# A minibinder against a transglycosylase SLT domain

The target is a transglycosylase SLT domain-containing protein from an Actinomycetes bacterium.

Target sequence: MDHITKAVELLGLGFNTSASLEIESGRNVLEQDPLFTLAVIRQESSFIPDAGSHAGAQGLMQIMPATGGSIAKQIGLAGYQDSMLADPGINIQMGTYYLRQQLDNFDQNMVYCLGAYNGGPGAMSGWVSKWGDMDTDEFIENITYLETRDYIKRVMGNYYFYSMLYP

Starting binder: MKEAYVILFRILISILSGEEPDEEDLEELKRIAKESPHFRRIFKVVFKDLLEGAKDEERRESVIKVLEELIKILESQ

A model of the two together, with the target as the first chain:
Amino acid sequence: MDHITKAVELLGLGFNTSASLEIESGRNVLEQDPLFTLAVIRQESSFIPDAGSHAGAQGLMQIMPATGGSIAKQIGLAGYQDSMLADPGINIQMGTYYLRQQLDNFDQNMVYCLGAYNGGPGAMSGWVSKWGDMDTDEFIENITYLETRDYIKRVMGNYYFYSMLYP
Amino acid sequence: MKEAYVILFRILISILSGEEPDEEDLEELKRIAKESPHFRRIFKVVFKDLLEGAKDEERRESVIKVLEELIKILESQ
């Protein structure tokens, strides 16, 4: 995995939304390209259902409890408790809902979506406002949250690995 | 496109569950792989990565749940 991410960096290629050739405009990426969701889950938990982070993120898609509480209200999940994030089905339902929101918020741009998912949509909106006219590789290098910058690179690396878009 | 992924995921779910995949799914996967070198390579990579990731019961169950949700999303038009 680290080798694929490093190769993408060295080649300066493919961190933009045009990585998938089959995505129809005006439709959510998740409905057309399941490899993106697989790439996110692979990075977040390596498919470990009760994964936890130092910062408190939980489960397959590493959902923060506050985010989980907000999503539960939006989808009508009555009786939500943070412990439910360890349930694979609940975690994935909530995580893909949140991932879909970030894709919709950022015009189906995978890179912007990932920054919003990891670093928060408010922070990502700020970065897009400042640097959104840059080439995607340059944009990523300006992201001040080192963790979020590395996260974007690692997930896009996983995505290229699955999709075989990177020769 | 969507149909290729749905068939792939159904077959993976059957294998991970210890069940025989549906015969029609197997024939269709073979047809898609023969007609599309692109999907043939995706199938190989996804099969390998997910089966290797499913080394224990907890991860196997998690991979199954992931694949089930992805099918729901693909079919949610």
């Amino acid at each position: 995995m680290d080798h694929i991410t490093k190769a993408v960096e060295l080649l300066g290629l493919g961190f933009n939304t045009s990585a998938s050739l089959e995505i129809e405009s005006g439709r959510n990426v998740l409905e057309q390209d399941p490899l993106f969701t697989l790439a996110v889950i692979r990075q977040e938990s390596s498919f470990i259902p009760d994964a936890g982070s130092h910062a408190g993120a939980q489960g397959l898609m590493q959902i923060m409890p506050a985010t989980g509480g907000s999503i539960a209200k939006q989808i009508g999940l009555a009786g939500y408790q943070d412990s439910m994030l360890a349930d694979p089905g609940i975690n994935i339902q909530m995580g893909t809902y949140y991932l879909r929101q970030q894709l919709d918020n950022f015009d189906q741009n995978m890179v912007y979506c990932l920054g919003a998912y990891n670093g928060g949509p408010g922070a990502m909106s700020g970065w897009v406002s400042k640097w959104g006219d840059m080439d995607t590789d340059e944009f990523i290098e300006n992201i001040t949250y080192l963790e979020t910058r590395d996260y974007i690179k690692r997930v896009m690396g996983n995505y290229y690995f699955y999709s075989m878009l990177y020769p | 496109m969507k149909e290729a992924y749905v068939i792939l995921f159904r077959i993976l779910i059957s294998i991970l569950s210890g069940e025989e995949p549906d015969e029609e799914d197997l024939e269709e996967l073979k047809r898609i792989a023969k007609e599309s070198p692109h999907f043939r390579r995706i199938f190989k990579v996804v099969f390998k990565d997910l089966l290797e990731g499913a080394k224990d019961e907890e991860r196997r169950e998690s991979v199954i749940k992931v694949l089930e949700e992805l099918i729901k999303i693909l079919e949610s038009q």

All structures and binding outcomes here are computer predictions, not measurements.

## The patch around target Pro34 and Leu38

The starting binder is our first template. Computed against it, the mutant Y5D, L50K, I73M comes out far worse for binding. In the template, Tyr5 of helix 1 rests on the target's Pro34 and Leu35, Leu50 of helix 3 on its Leu38 and Phe47, and Ile73 of helix 4 on its Leu30, Glu31 and Thr96. The mutant has no reliable placement. Two changes put charges against nonpolar surface, where the cost of shedding water probably goes unpaid.

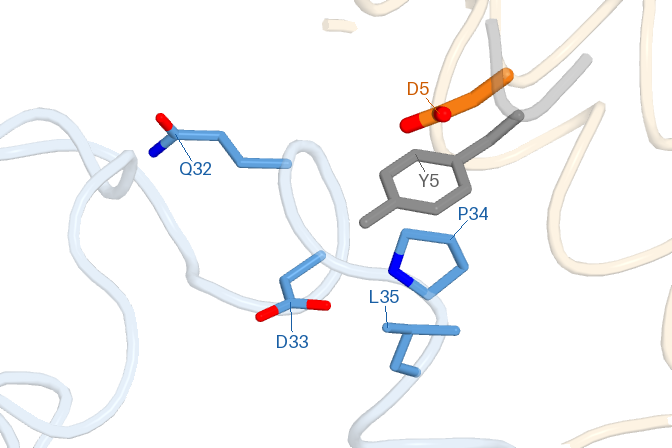
Y5D on the template's pose, near target Pro34 and Leu35, with the old side chain gray, the new one orange and target residues blue. Each close-up shows one of several predicted models, with close polar atoms joined by dashes; some don't hold up in repeat predictions, and the text doesn't count them.

With F9M, I42V and V66A, the predicted interface is far poorer than the template's. The binder's Phe9 normally covers target Pro34 and Leu38, its Ile42 meets Leu35 and Ser163, and its Val66 sits against Ile41, Phe47 and Ile92. The replacements are all nonpolar, but smaller or more flexible, and the complex no longer settles. Thinning three contacts at once may leave too little snug packing.

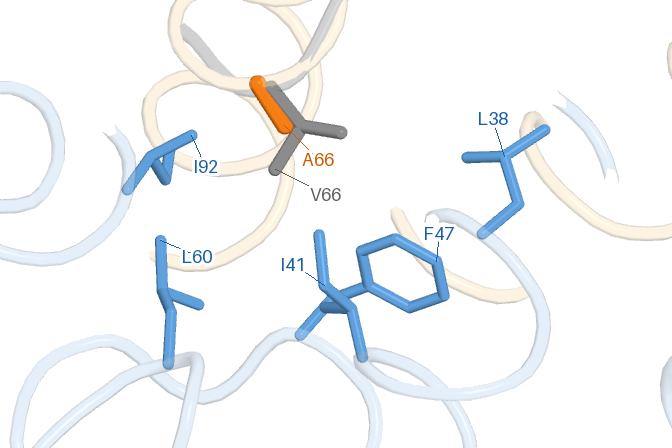
V66A on the template's pose, among target Leu38, Ile41, Phe47, Leu60 and Ile92.

## Helix 4 and the ends of the binder

The changes R59L, S62D and L70I, all in helix 4, seem to hurt predicted binding badly. The binder docks differently, and each position loses its target partners: Ile48 for Arg59, Pro49 and Leu60 for Ser62, and Pro34, Thr37 and Leu38 for Leu70. A carboxylate at 62 probably suits its nonpolar neighbors poorly, and isoleucine, branching nearer the backbone, may not fill the space that leucine does.

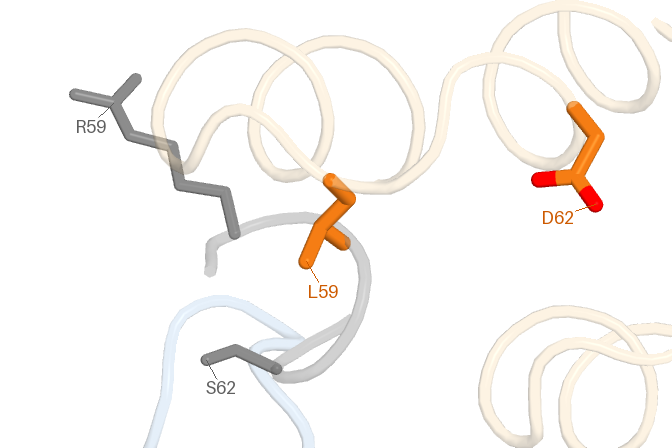
S62D and R59L, with the template laid onto the new pose and no target residue near enough to draw.

The mutant K2M, Y5W, V66F is predicted to bind far less strongly than the template. Removing the binder's Lys2 ought to ease repulsion from target Arg27, yet no convincing pose emerges. I suspect crowding, since tryptophan must fit where Tyr5 lies on target Pro34 and Leu35, and phenylalanine must replace a compact valine among Ile41, Phe47 and Ile92.

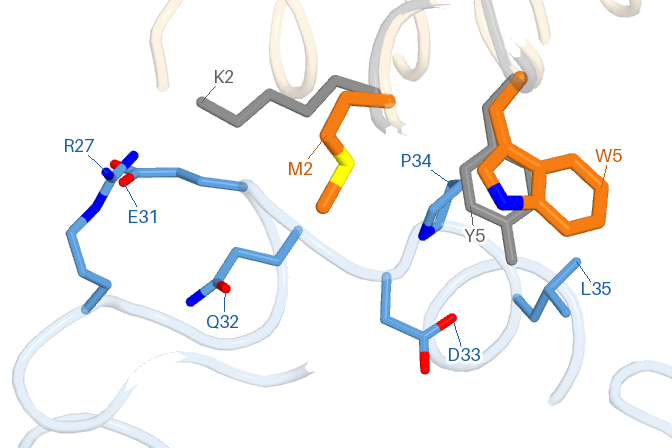
Y5W and K2M on the template's pose, near target Arg27 and the stretch from Glu31 to Leu35.

Given M1R, E58D and S76N, the binder is predicted to bind worse than the template. It adopts another pose, with its N-terminal residue against target Tyr166 instead of Glu22. In helix 4, Glu58 had touched target Pro49 and Ser76 had grazed Glu31, but neither replacement holds a contact. Aspartate also keeps the negative charge that sat awkwardly near target Asp50. These peripheral contacts do not really explain the move.

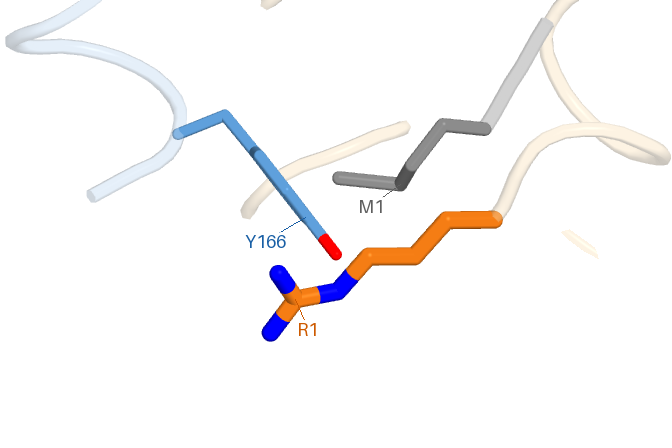
M1R beside target Tyr166, with the template laid onto the new pose.

Between the template and the mutant K30R, S62G, E69F, the better predicted binder is the mutant. Where the binder's Glu69 touched only target Ile92, Phe69 spreads over Ile92, Gln93 and Thr96. A ring covering that helical face is a plausible source of the gain, though it is not tested alone. Gly62 only brushes the target, and position 30 in helix 2 has no lasting contact before or after. The binder's Arg59 now meets target Phe47 and its Val66 reaches Leu60, while contacts with Glu22, Pro49 and Leu30 fall away elsewhere. This mutant becomes the template.

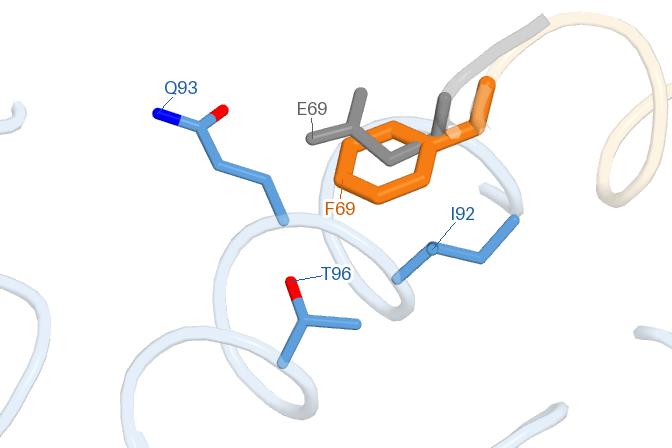
E69F with target Ile92, Gln93 and Thr96.

Computed against this template, R41V, R59V, L74W is strongly unfavorable for binding. No dependable pose remains. The binder's Arg41, in helix 3, had leaned on target Met164 and its Arg59 on Phe47. Arginine can pack through its long stem, whereas valine has little reach and favors helices less. Tryptophan may also be too bulky where the binder's Leu74 meets target Pro34.

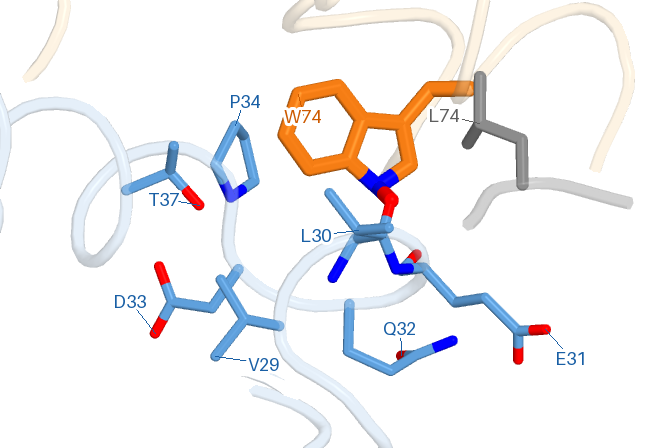
L74W beside target Val29 through Pro34 and Thr37.

The interface modelled for R59I, K65N and F69W is much weaker than the template's, and the pose shifts. The binder's Ile59 touches target Ile48 instead of Phe47, and Asn65 retains Lys65's contact with Pro88. Trp69 keeps target Ile92 and Gln93 but loses Thr96. The larger ring thus reaches fewer partners, which hints at a poorer fit, although such modest differences hardly account for so large a drop.

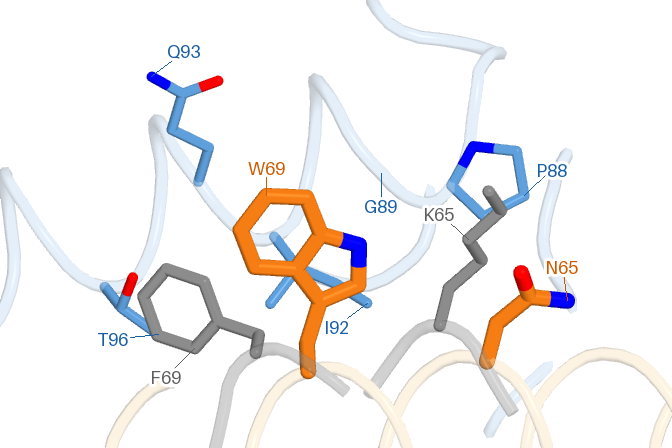
F69W and K65N near target Pro88, Gly89, Ile92, Gln93 and Thr96.

## Helix 3 and the surfaces around target Phe47 and Tyr162

Together, L50D, L67G and F69W appear very damaging to predicted binding, and the binder finds no definite position. Aspartate puts a charge where its Leu50 lay on target Phe47. Its Leu67 only skimmed target Leu38, but glycine there could loosen helix 4. Trp69 again replaces the ring covering target Ile92, Gln93 and Thr96, and with these companions its share of the loss is unknown.

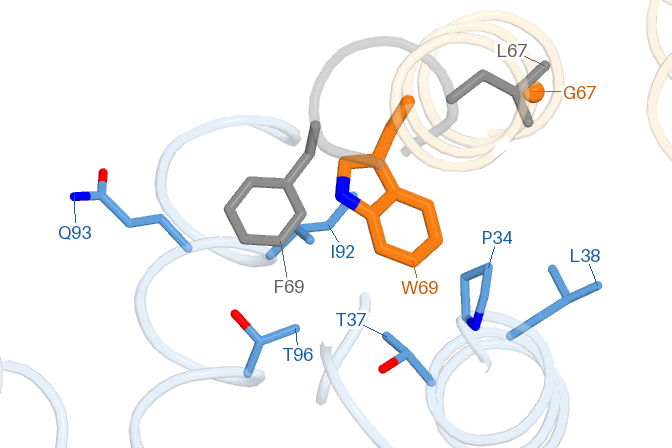
F69W and L67G near target Pro34, Thr37, Leu38, Ile92, Gln93 and Thr96.

For the mutant F9Y, V45N, K65H, predicted binding is far weaker than for the template. The binder's Val45 had nestled against target Phe161, Tyr162 and Met164. Asn45 keeps only Phe161, adding a hydrogen bond to its backbone. Tyr9 holds target Pro34 but loses Leu38, while His65 stays on Pro88. Elsewhere, new contacts form with target Tyr162 and Ala7, but the binder's Asp49 leaves Phe161 and its Arg59 leaves Phe47. The hydrogen bond apparently cannot repay the lost packing.

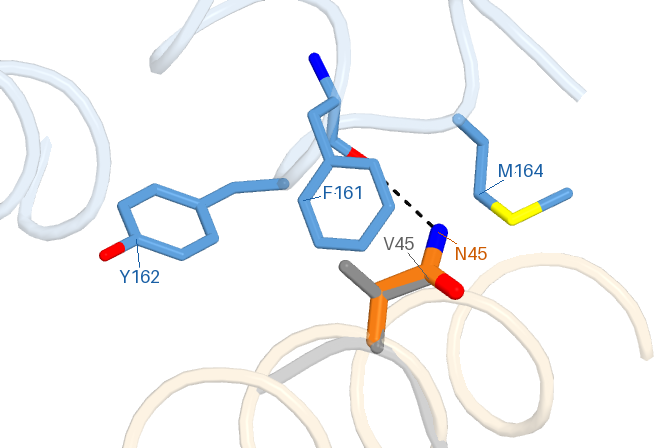
V45N near target Phe161, Tyr162 and Met164, with the template laid onto the new pose.

If the binder carries V46L, D49F and Q77E, it is expected to bind far worse, and its placement becomes uncertain. Its Asp49 forms a salt bridge with target Arg42 and a hydrogen bond to Tyr162, and phenylalanine can make neither. That is the likeliest cause. However, leucine also adds bulk where Val46 just reached target Leu35 and Tyr162, and Glu77 brings a like charge to where Gln77 touched target Glu31.

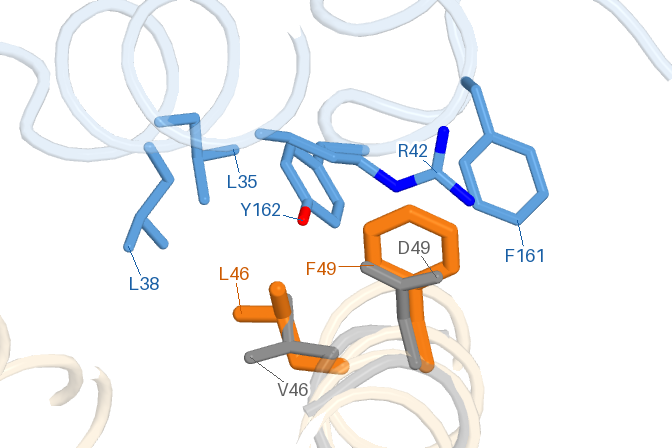
D49F and V46L on the template's pose, near target Leu35, Leu38, Arg42, Phe161 and Tyr162.

## Along helix 4, between target Glu31 and Asp50

Of the template and the mutant L70N, L74Y, Q77R, the template is by far the better predicted binder. The mutant yields no trustworthy complex, even though Arg77 could in principle pair with target Glu31. The binder's Leu70 had covered target Pro34, Thr37 and Leu38, a largely nonpolar patch that probably offers asparagine's amide little. Tyrosine at 74 also puts a large ring where leucine met target Pro34.

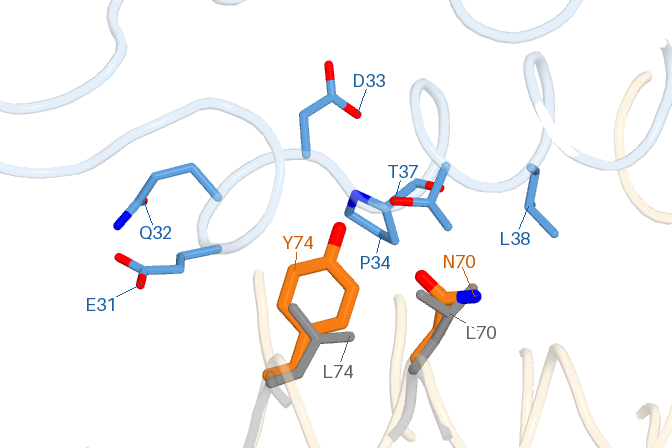
L70N and L74Y on the template's pose, near target Glu31 through Pro34, Thr37 and Leu38.

Computed against the template, E58K, R59K, V63I is favorable for binding. The binder's Glu58 had touched target Ile48 while sitting near the like charge of Asp50. Lys58 forms a salt bridge with that aspartate, and turning repulsion into attraction is the most natural explanation. Lys59 moves from target Phe47 to Ile48, and Ile63 stays on Phe47 with one more carbon than valine. The binder's Ile15 and Lys44 also pick up target Ala7 and Phe15, though its Asp49 loses packing against Arg42. All three changes pass into the template.

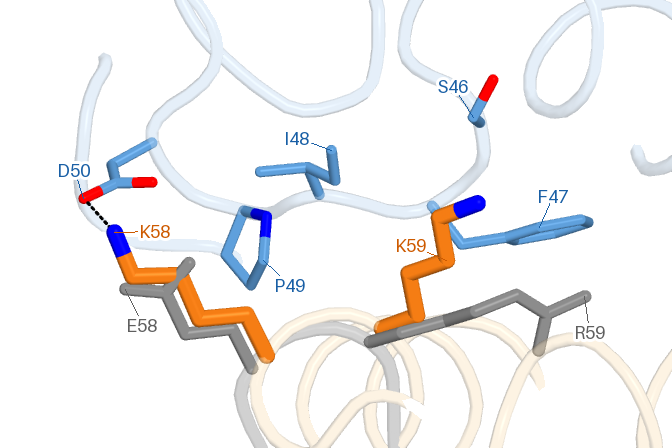
E58K and R59K near target Ser46 through Asp50, with the previous template laid onto the new pose.

With V45A, G53L and V66T, the predicted interface is better than the template's. The binder's Gly53, in helix 3, made no lasting contact, whereas Leu53 lies against target Arg42 and Phe47. It adds buried surface and should also steady the helix. Ala45 keeps target Phe161 and Tyr162. Thr66, shaped much like valine, keeps target Ile41 and Phe47 but gives up Leu60 and Ile92, so it may be merely tolerated. The binder's Asp49 regains its packing on target Arg42, and Lys59 reaches Ser46. This mutant is now the template.

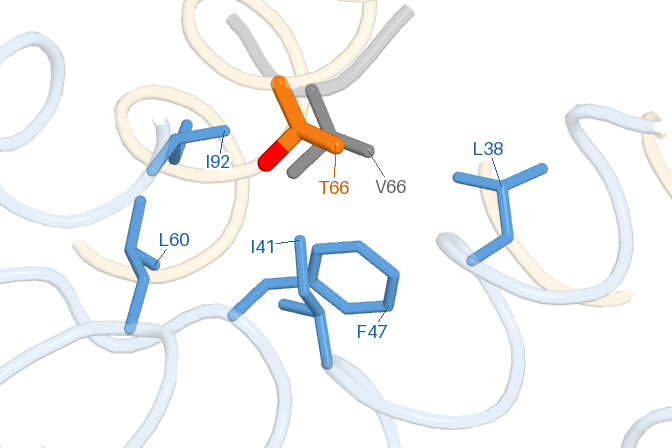
V66T among target Leu38, Ile41, Phe47, Leu60 and Ile92.

The changes K2E, L53Q and L74F seem to weaken predicted binding sharply. The binder's Glu2 removes the like charge near target Arg27 but only grazes Glu31 and Gln32. Gln53 keeps target Phe47 and loses Arg42. Phe74 extends from target Pro34 to Glu31 and Gln32, yet the binder's Phe9 and Leu70 both lose Leu38, and its Thr66 loses Phe47. Extra bulk at the edge may be prying the center apart. The template stays.

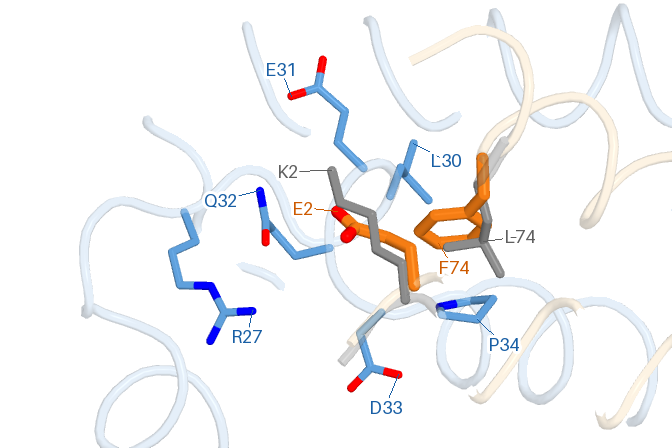
L74F and K2E near target Arg27 and Leu30 through Pro34.

## The resulting interface

The best design carries K30R, V45A, G53L, E58K, R59K, S62G, V63I, V66T and E69F. It is predicted to bind far better than the starting binder, with a confidently modelled interface.

Final binder: MKEAYVILFRILISILSGEEPDEEDLEELRRIAKESPHFRRIFKAVFKDLLELAKDEKKREGIIKTLEFLIKILESQ

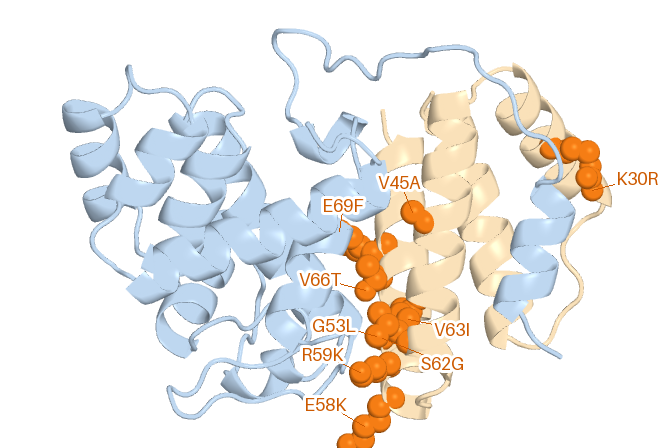
The final complex, with the target pale blue, the binder pale orange and side chains that differ from the start as orange spheres.

Every mutant combines three changes, so preferences at single positions are inferences. The predictions favor a closely fitted nonpolar center: binder Tyr5, Phe9, Ile42, Leu70 and Leu74 over the target's Pro34, Leu35 and Leu38, and binder Leu50, Leu53 and Ile63 around its Phe47. They favor phenylalanine at binder position 69, across target Ile92, Gln93 and Thr96, with small residues at 45 and 62 and a valine-sized one at 66.

The favored charges have partners. Binder Asp49 pairs with target Arg42 and hydrogen-bonds to Tyr162, while binder Lys58 pairs with target Asp50. At binder position 59, the predictions prefer a long lysine or arginine.

The predictions argue against charged or amide side chains at the binder's packing positions 5, 45, 50, 53 and 70, against aspartate at 62, and against removing Asp49. Larger rings at 5, 66 and 74, and tryptophan at 69, appear only in much weaker predicted binders, suggesting that this target rewards fit more than bulk.